Substitutions in a helical minibinder against Francisella tularensis GrpE

The starting design was an 85-residue minibinder that laid two helices against a mostly helical surface of Francisella tularensis GrpE, the nucleotide exchange factor for the chaperone DnaK. All structures and binding outcomes described here were computed rather than measured.

Target sequence: MSKQEKSNVEDKSLDIETAAQVETAQESASGALEELSVEEQLERAKDTIKELEDSCDQFKDEALRAKAEMENIRKRAERDVSNARKFGIEKFAKELLPVIDSIEQALKHEVKLEEAIAMKEGIELTAKMLVDILKKNGVEELDPKGEKFDPNLHEAMAMIPNPEFEDNTIFDVFQKGYMLNGRIVRAAKVVIVKN

Starting binder sequence: SKEGVEEMLYLLQKARKDVEKYEKKIEERQREAAEGIRPMPPELAEFLKELGEVLEKLRKDLIVAEKVLRKEIAVLEEEERRRNS

Backbone model:
């Protein structure tokens, strides 16, 4: 009599089932049957509740896993966007540093004509605007005169003895360094003390 | 001195050429985004727009500065010629 084959997953689903067939004339057809089977009706109801509770637990687990997966996908997408911004800006920022260096070096020279003095001031202002855009986008200058040498941030170009300072103190900065969002873009080129 | 102004001119010409090169790179990246080849995050798009505007102004300023520095060199050369005659 296992006609049933009720379905479900594999074989034992209650699925609100109760066997399907033969007319189930047997299906709670009479109050006498119900009275005589009160204990059996209670047991059937308990079985149905348990099966429904198991199904709810499965759906809850599936929903939790789906929610977790969606959150993982969202977080990954957010990181991917952040990384794309970082790398794009860093590339262009690095390529501009030689321009800034050349202009700063040029501006150290003196000029006589008033027209030349005015243009020198104009270039200085525009170069500052360029640097300000870089700073707005997370660029930081490294101008570490007087600080301790850090090989992760600085490149030693020369060493001088000077008893007035501790070993590995940066005595002078030949070329400023730059960082972008905590990553080194260019190390500062420095002179350090070695006694 | 004449030599100092000549070095200043050299350095500013170098800066202008580099600015022109970077302007072309920005335009190429913007074209790739417009054509759908490499989409661009909004933050990068805003950065390149602001950068391009300042680089254009800088290039124009450098062109004028080169003209002015050539005038200064010519004055210094004339002063040398008068001293030697």
């Amino acid at each position: 009599m296992s006609k049933q084959e009720k379905s479900n997953v594999e074989d034992k689903s209650l699925d609100i089932e109760t066997a399907a067939q033969v007319e189930t004339a047997q299906e709670s057809a009479s109050g006498a049957l119900e009275e005589l089977s009160v204990e059996e009706q209670l047991e059937r109801a308990k079985d149905t509740i348990k099966e429904l509770e198991d199904s709810c637990d499965q759906f809850k687990d599936e929903a939790l896993r789906a929610k977790a997966e969606m959150e993982n996908i969202r977080k990954r997408a957010e990181r991917d966007v952040s990384n794309a911004r970082k790398f794009g800006i860093e590339k262009f920022a690095k390529e501009l540093l030689p321009v800034i260096d050349s202009i700063e070096q040029a501006l150290k020279h003196e000029v006589k004509l008033e027209e030349a003095i005015a243009m020198k001031e104009g270039i200085e202002l525009t170069a500052k605007m360029l640097v300000d855009i870089l700073k707005k986008n997370g660029v930081e200058e490294l101008d570490p005169k007087g600080e301790k040498f850090d090989p992760n941030l600085h490149e030693a170009m020369a060493m001088i003895p000077n008893p007035e300072f501790e070993d590995n103190t940066i005595f002078d900065v030949f070329q400023k360094g730059y960082m972008l969002n905590g990553r080194i873009v260019r190390a500062a080129k420095v002179v350090i003390v070695k006694n | 001195s004449k030599e100092g102004v000549e070095e200043m001119l050299y350095l500013l010409q170098k800066a202008r050429k580099d600015v022109e090169k970077y302007e072309k790179k920005i335009e190429e990246r913007q074209r790739e985004a417009a054509e759908g080849i490499r989409p661009m995050p909004p933050e990068l798009a805003e950065f390149l727009k602001e950068l391009g505007e300042v680089l254009e102004k800088l290039r124009k300023d450098l062109i004028v500065a080169e003209k002015v520095l050539r005038k200064e060199i010519a004055v210094l050369e004339e002063e040398e010629r008068r001293r030697n005659s």

The binder's first helix ran from target H109, past A106 and V99, to F92. Its second helix came back from target R85 and I89, across I133, L130 and I123, to the loop holding V111, K112 and L113. Most contacts were hydrophobic, supplemented by salt bridges and hydrogen bonds. Each variant was made from the best design so far and compared with it.

The first substitution was M8->L, in the first helix, where the methionine lay against target A106, H109, V111 and K120. It was predicted to be very harmful and was dropped. The variant could not be placed reliably on the target, so its contacts are unknown. Leucine is also hydrophobic, but it is shorter and branched, and this site may need methionine's reach and flexibility.

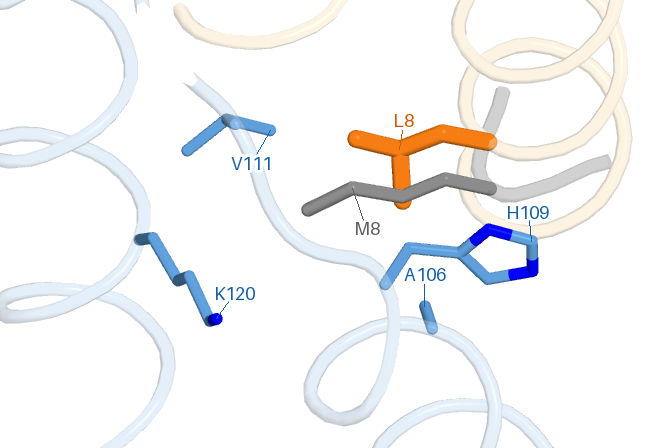
M8->L is shown with target A106, H109, V111 and K120, with the old side chain in gray, the new one in orange and target residues in blue. Dashes in these pictures mark polar contacts in a single prediction; some don't hold up in repeat predictions, and the text doesn't count them.

G4->L changed a glycine early in the first helix that only grazed target H109. The result was a large predicted loss, and glycine stayed. No trustworthy binding arrangement emerged. Possibly the helix passes too close to the target loop here to leave room for a bulky side chain.

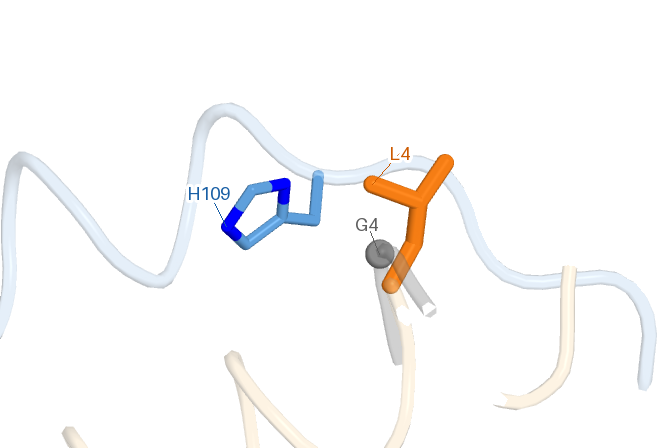
G4->L is shown beside target H109.

E72->Y replaced a second-helix glutamate that rested against target V111, K112 and L113 and hydrogen bonded to the backbone of the latter two. This variant ranked far lower and was discarded. Its position on the target was uncertain. A carboxylate can accept hydrogen bonds from neighboring backbone NH groups at once, an arrangement that tyrosine probably could not reproduce.

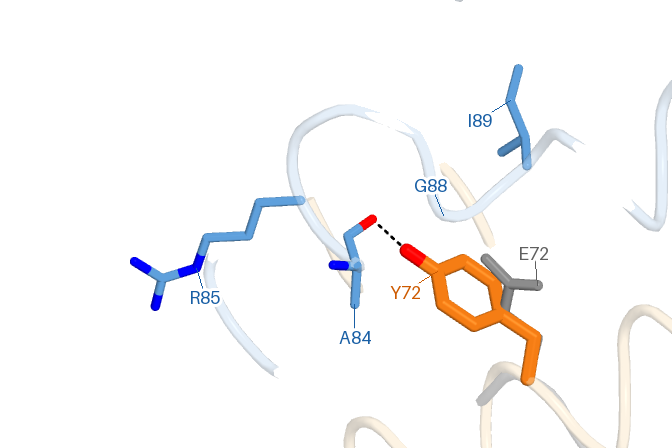
E72->Y is shown with target A84, R85, G88 and I89, with the earlier binder superimposed on the variant's pose.

V68->I enlarged a second-helix valine that touched target E115 and A116. It was predicted to boost binding, and the variant became the best design so far. Isoleucine kept both contacts and also reached target M119, while farther away binder F47 picked up target F92. The extra carbon likely filled hydrophobic space beside the methionine while preserving valine's branched shape.

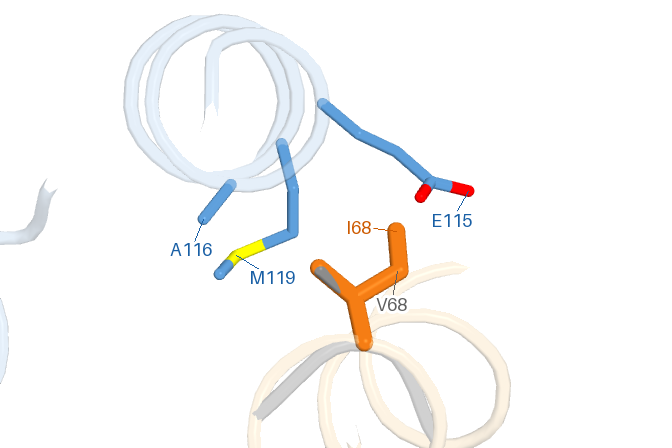
V68->I is shown with target E115, A116 and M119.

With I68 in place, K14->S shortened a first-helix lysine that just brushed target S102. The ranking hardly moved, so lysine was retained. Serine made no consistent target contact. Elsewhere, binder K71 gained packing against target L113 and E115, while binder A15, L44 and L55 lost some hydrophobic contact. The lysine seemed to contribute little to the interface.

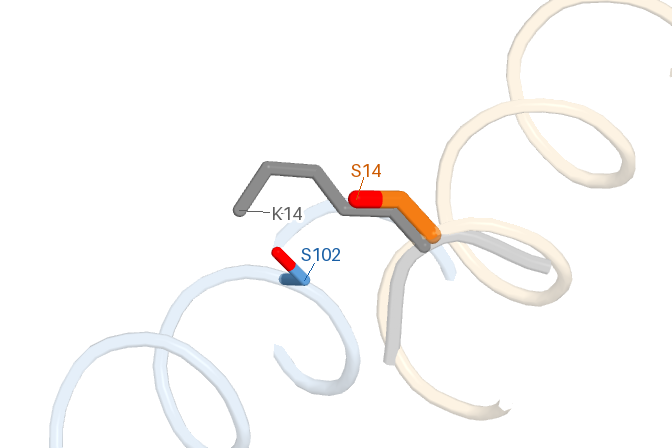
K14->S is shown near target S102.

I26->V trimmed a first-helix isoleucine that leaned on target F92. It was predicted to be harmless but offered no advantage, and it was not kept. Valine still touched the ring, and contacts elsewhere were both gained and lost. The smaller branched side chain was apparently enough here.

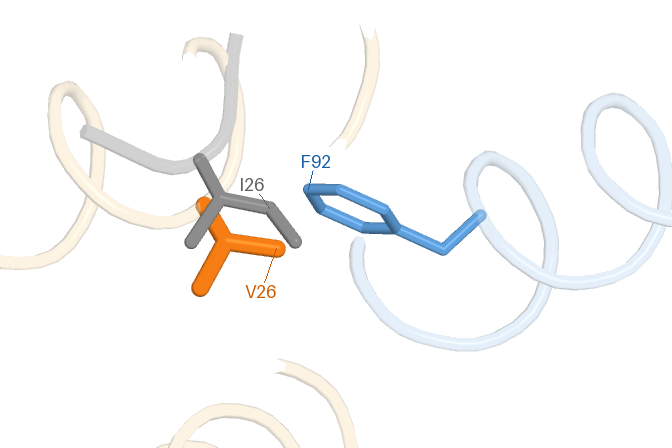
I26->V is shown against target F92.

E72->Q put an amide in place of the carboxylate that bonded to the backbone of target K112 and L113 and sat beside V111. This was predicted to diminish binding sharply, so glutamate remained. The modelled complex was too uncertain to read contacts from. Glutamine is nearly the same size as glutamate, so bulk alone cannot explain both substitutions at this position. The likelier requirement is the carboxylate itself, with its negative charge and paired acceptor oxygens.

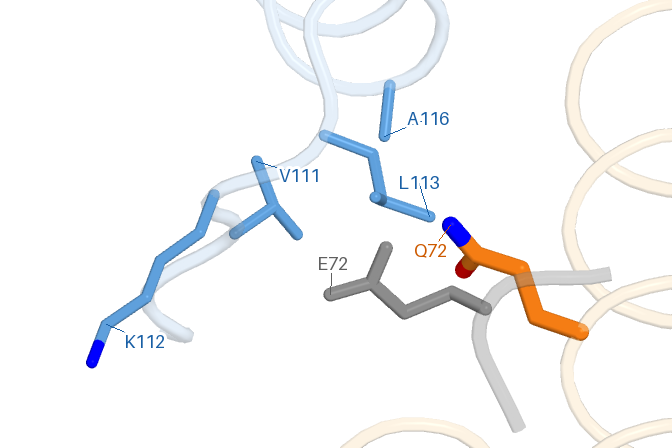
E72->Q is shown with target V111, K112, L113 and A116.

D61->E lengthened an aspartate in the middle of the second helix that hydrogen bonded to target T126. This gave a predicted gain and was carried forward alongside I68. Glutamate kept the hydrogen bond. Binder M8 gained contact with target M119, while binder L12 and A65 lost target I103 and I123, respectively. The longer side chain may reach the threonine more comfortably, and glutamate generally suits helices better than aspartate, but the contacts alone do not settle the reason.

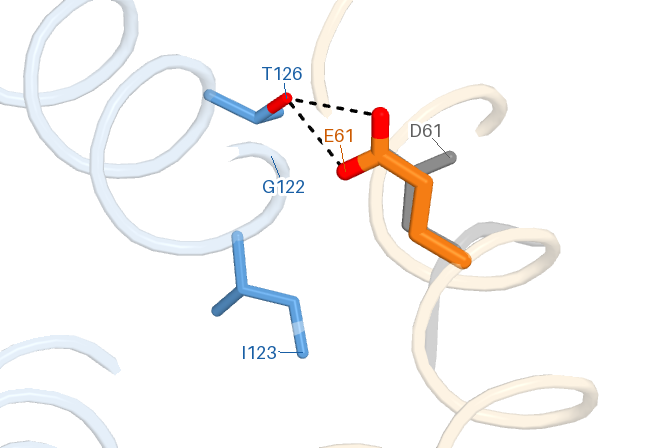
D61->E is shown with target G122, I123 and T126.

L11->Y introduced an aromatic ring where a first-helix leucine met target Q105 and A106. The variant ranked about level with the best design so far and was set aside. Tyrosine kept those neighbors and added target S102. However, binder G4 lost a backbone hydrogen bond to target H109, and binder M8 lost target M119, among other shifts. These losses may have offset the added contact.

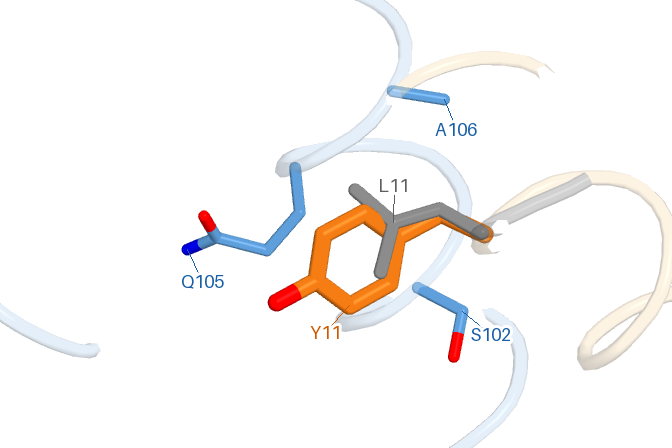
L11->Y is shown with target S102, Q105 and A106.

L11->N swapped that same leucine, beside target Q105 and A106, for a small polar residue. The predicted effect was neutral, and leucine stayed. Asparagine touched only target A106, and the same contacts from binder G4 and M8 disappeared. Since leucine, tyrosine and asparagine fared alike, this position appears tolerant of both size and polarity.

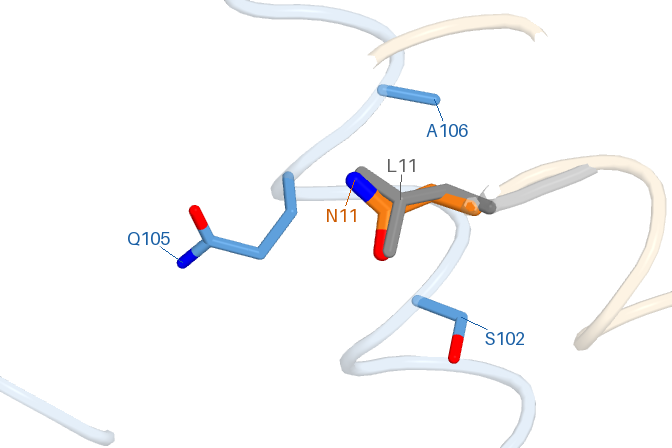
L11->N is shown with target S102, Q105 and A106.

Y22->F removed the hydroxyl from a first-helix tyrosine. In the best design so far, that residue lay against target F92, E95 and L96 and hydrogen bonded to the backbone of F92. The substitution was predicted to be helpful and joined E61 and I68. Phenylalanine kept all those neighbors without the hydrogen bond, while binder F47 lost its contact with target F92. Burying a hydroxyl costs it its interactions with water, and in this largely hydrophobic patch the bond may not have repaid that cost.

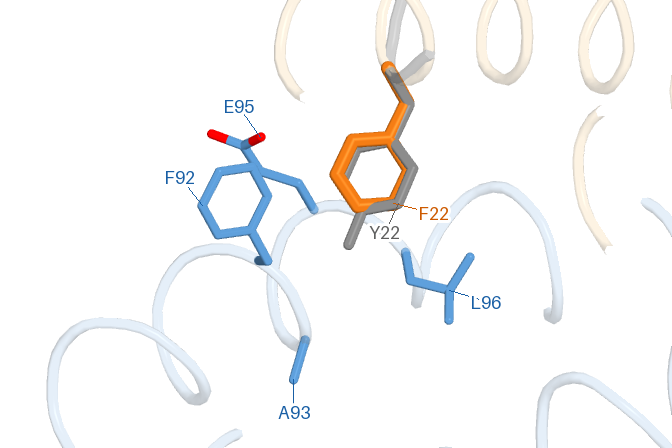
Y22->F is shown with target F92, A93, E95 and L96.

F47->Y added a hydroxyl to a second-helix ring nestled among target I89, I133, L134 and N137. Predicted binding was essentially unchanged, and phenylalanine was retained. Tyrosine kept those contacts, added target F92 and hydrogen bonded to the backbone of target I89 and A93. Nearby packing shifted, with binder L44 losing target I89 and binder L51 trading target L96 for I133. The new bonds may only have covered the cost of burying a polar group.

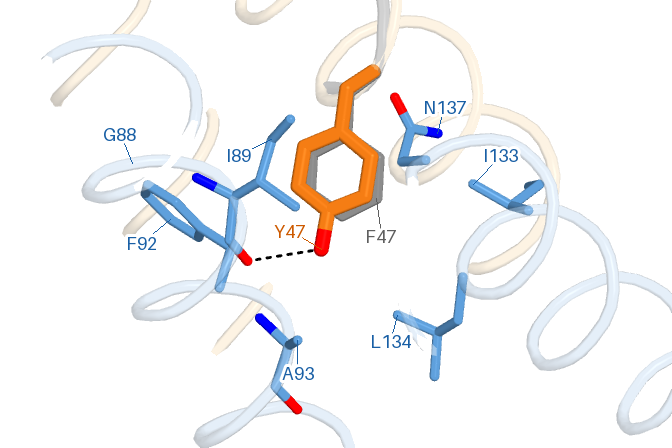
F47->Y is shown with target G88, I89, F92, A93, I133, L134 and N137.

K57->I replaced a second-helix lysine that by then only skimmed target T126 and M129. It ranked about the same and was not adopted. Isoleucine made only glancing contact with target T126, so it probably sat too far out to bury much of its hydrophobic surface.

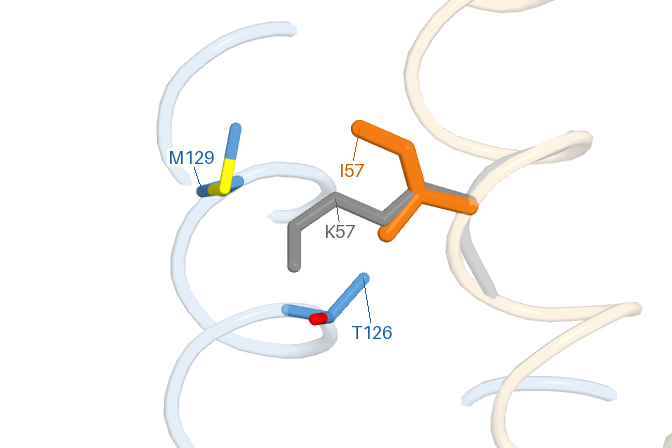
K57->I is shown near target T126 and M129.

K14->L put a hydrophobic residue in place of the first-helix lysine that lightly touched target S102. There was no appreciable predicted gain or loss, and lysine stayed. Leucine's contact was just as faint, while binder A15 gained target I103 and binder L62 lost target I123. Together with the serine result, this suggests a peripheral position where side-chain chemistry matters little.

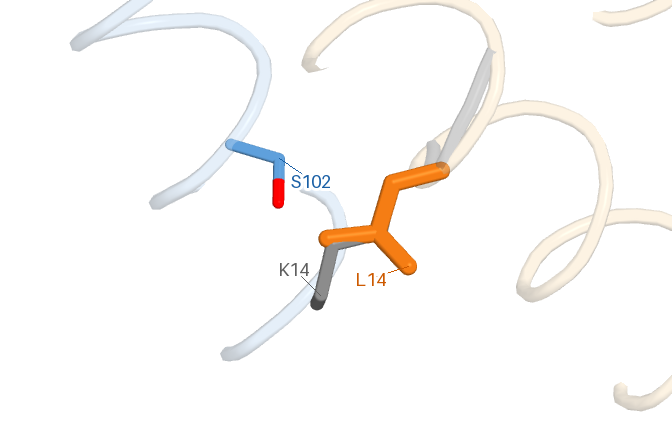
K14->L is shown near target S102.

E43->D shortened a glutamate at the start of the second helix that rested on target R85. It was predicted to be harmless, with no benefit, and was not carried forward. Aspartate lost that contact and only grazed target I89 and N137, while binder L12 and L76 picked up target I103 and K112, respectively. Either the arginine contact mattered little or those gains made up for it.

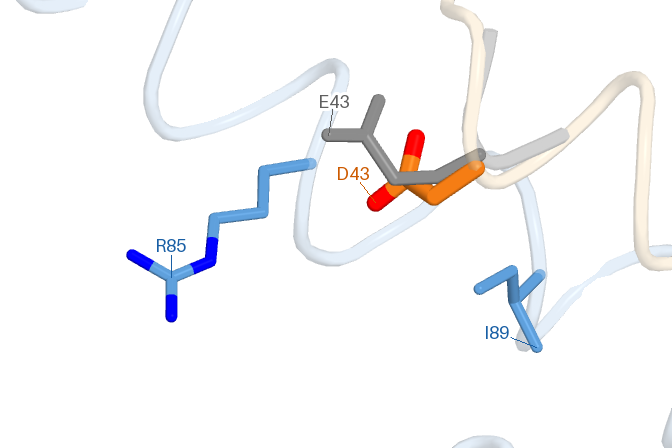
E43->D is shown with target R85 and I89.

The best design overall was Y22->F/D61->E/V68->I. It ranked far higher than the starting design, and its interface was predicted with confidence.

Final binder sequence: SKEGVEEMLYLLQKARKDVEKFEKKIEERQREAAEGIRPMPPELAEFLKELGEVLEKLRKELIVAEKILRKEIAVLEEEERRRNS

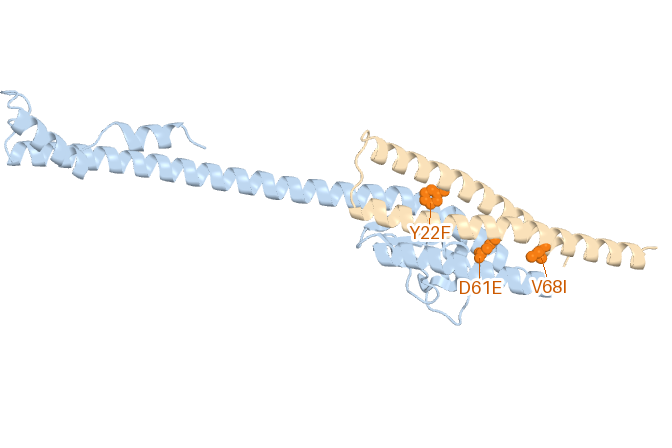
The whole final complex is shown with the target in pale blue, the binder in pale orange and the side chains changed by Y22->F/D61->E/V68->I as orange spheres.

The predictions favor a binder that covers this target's helices with hydrophobic side chains. They preferred phenylalanine over tyrosine at binder position 22, against target F92 and L96, and isoleucine over valine at position 68, within reach of target M119. Binder position 47 accepted either phenylalanine or tyrosine, and position 26 either isoleucine or valine. Binder L51, V54, L55 and L58 continued the hydrophobic face, though they were never varied. Among polar contacts, the predictions favor glutamate at binder position 61, bonding to target T126, and at position 72, holding the backbone of target K112 and L113.

The most sensitive positions tested all faced the target loop from H109 to L113. There the predictions favor keeping the binder's tiny G4, flexible M8 and charged E72, and avoiding leucine at 4 or 8 and tyrosine or glutamine at 72. Binder positions 11, 14, 43 and 57 tolerated the substitutions tried but gained nothing from them. An added contact or hydrogen bond was not enough by itself to improve predicted binding, and the gains came from small adjustments to residues already seated against the target.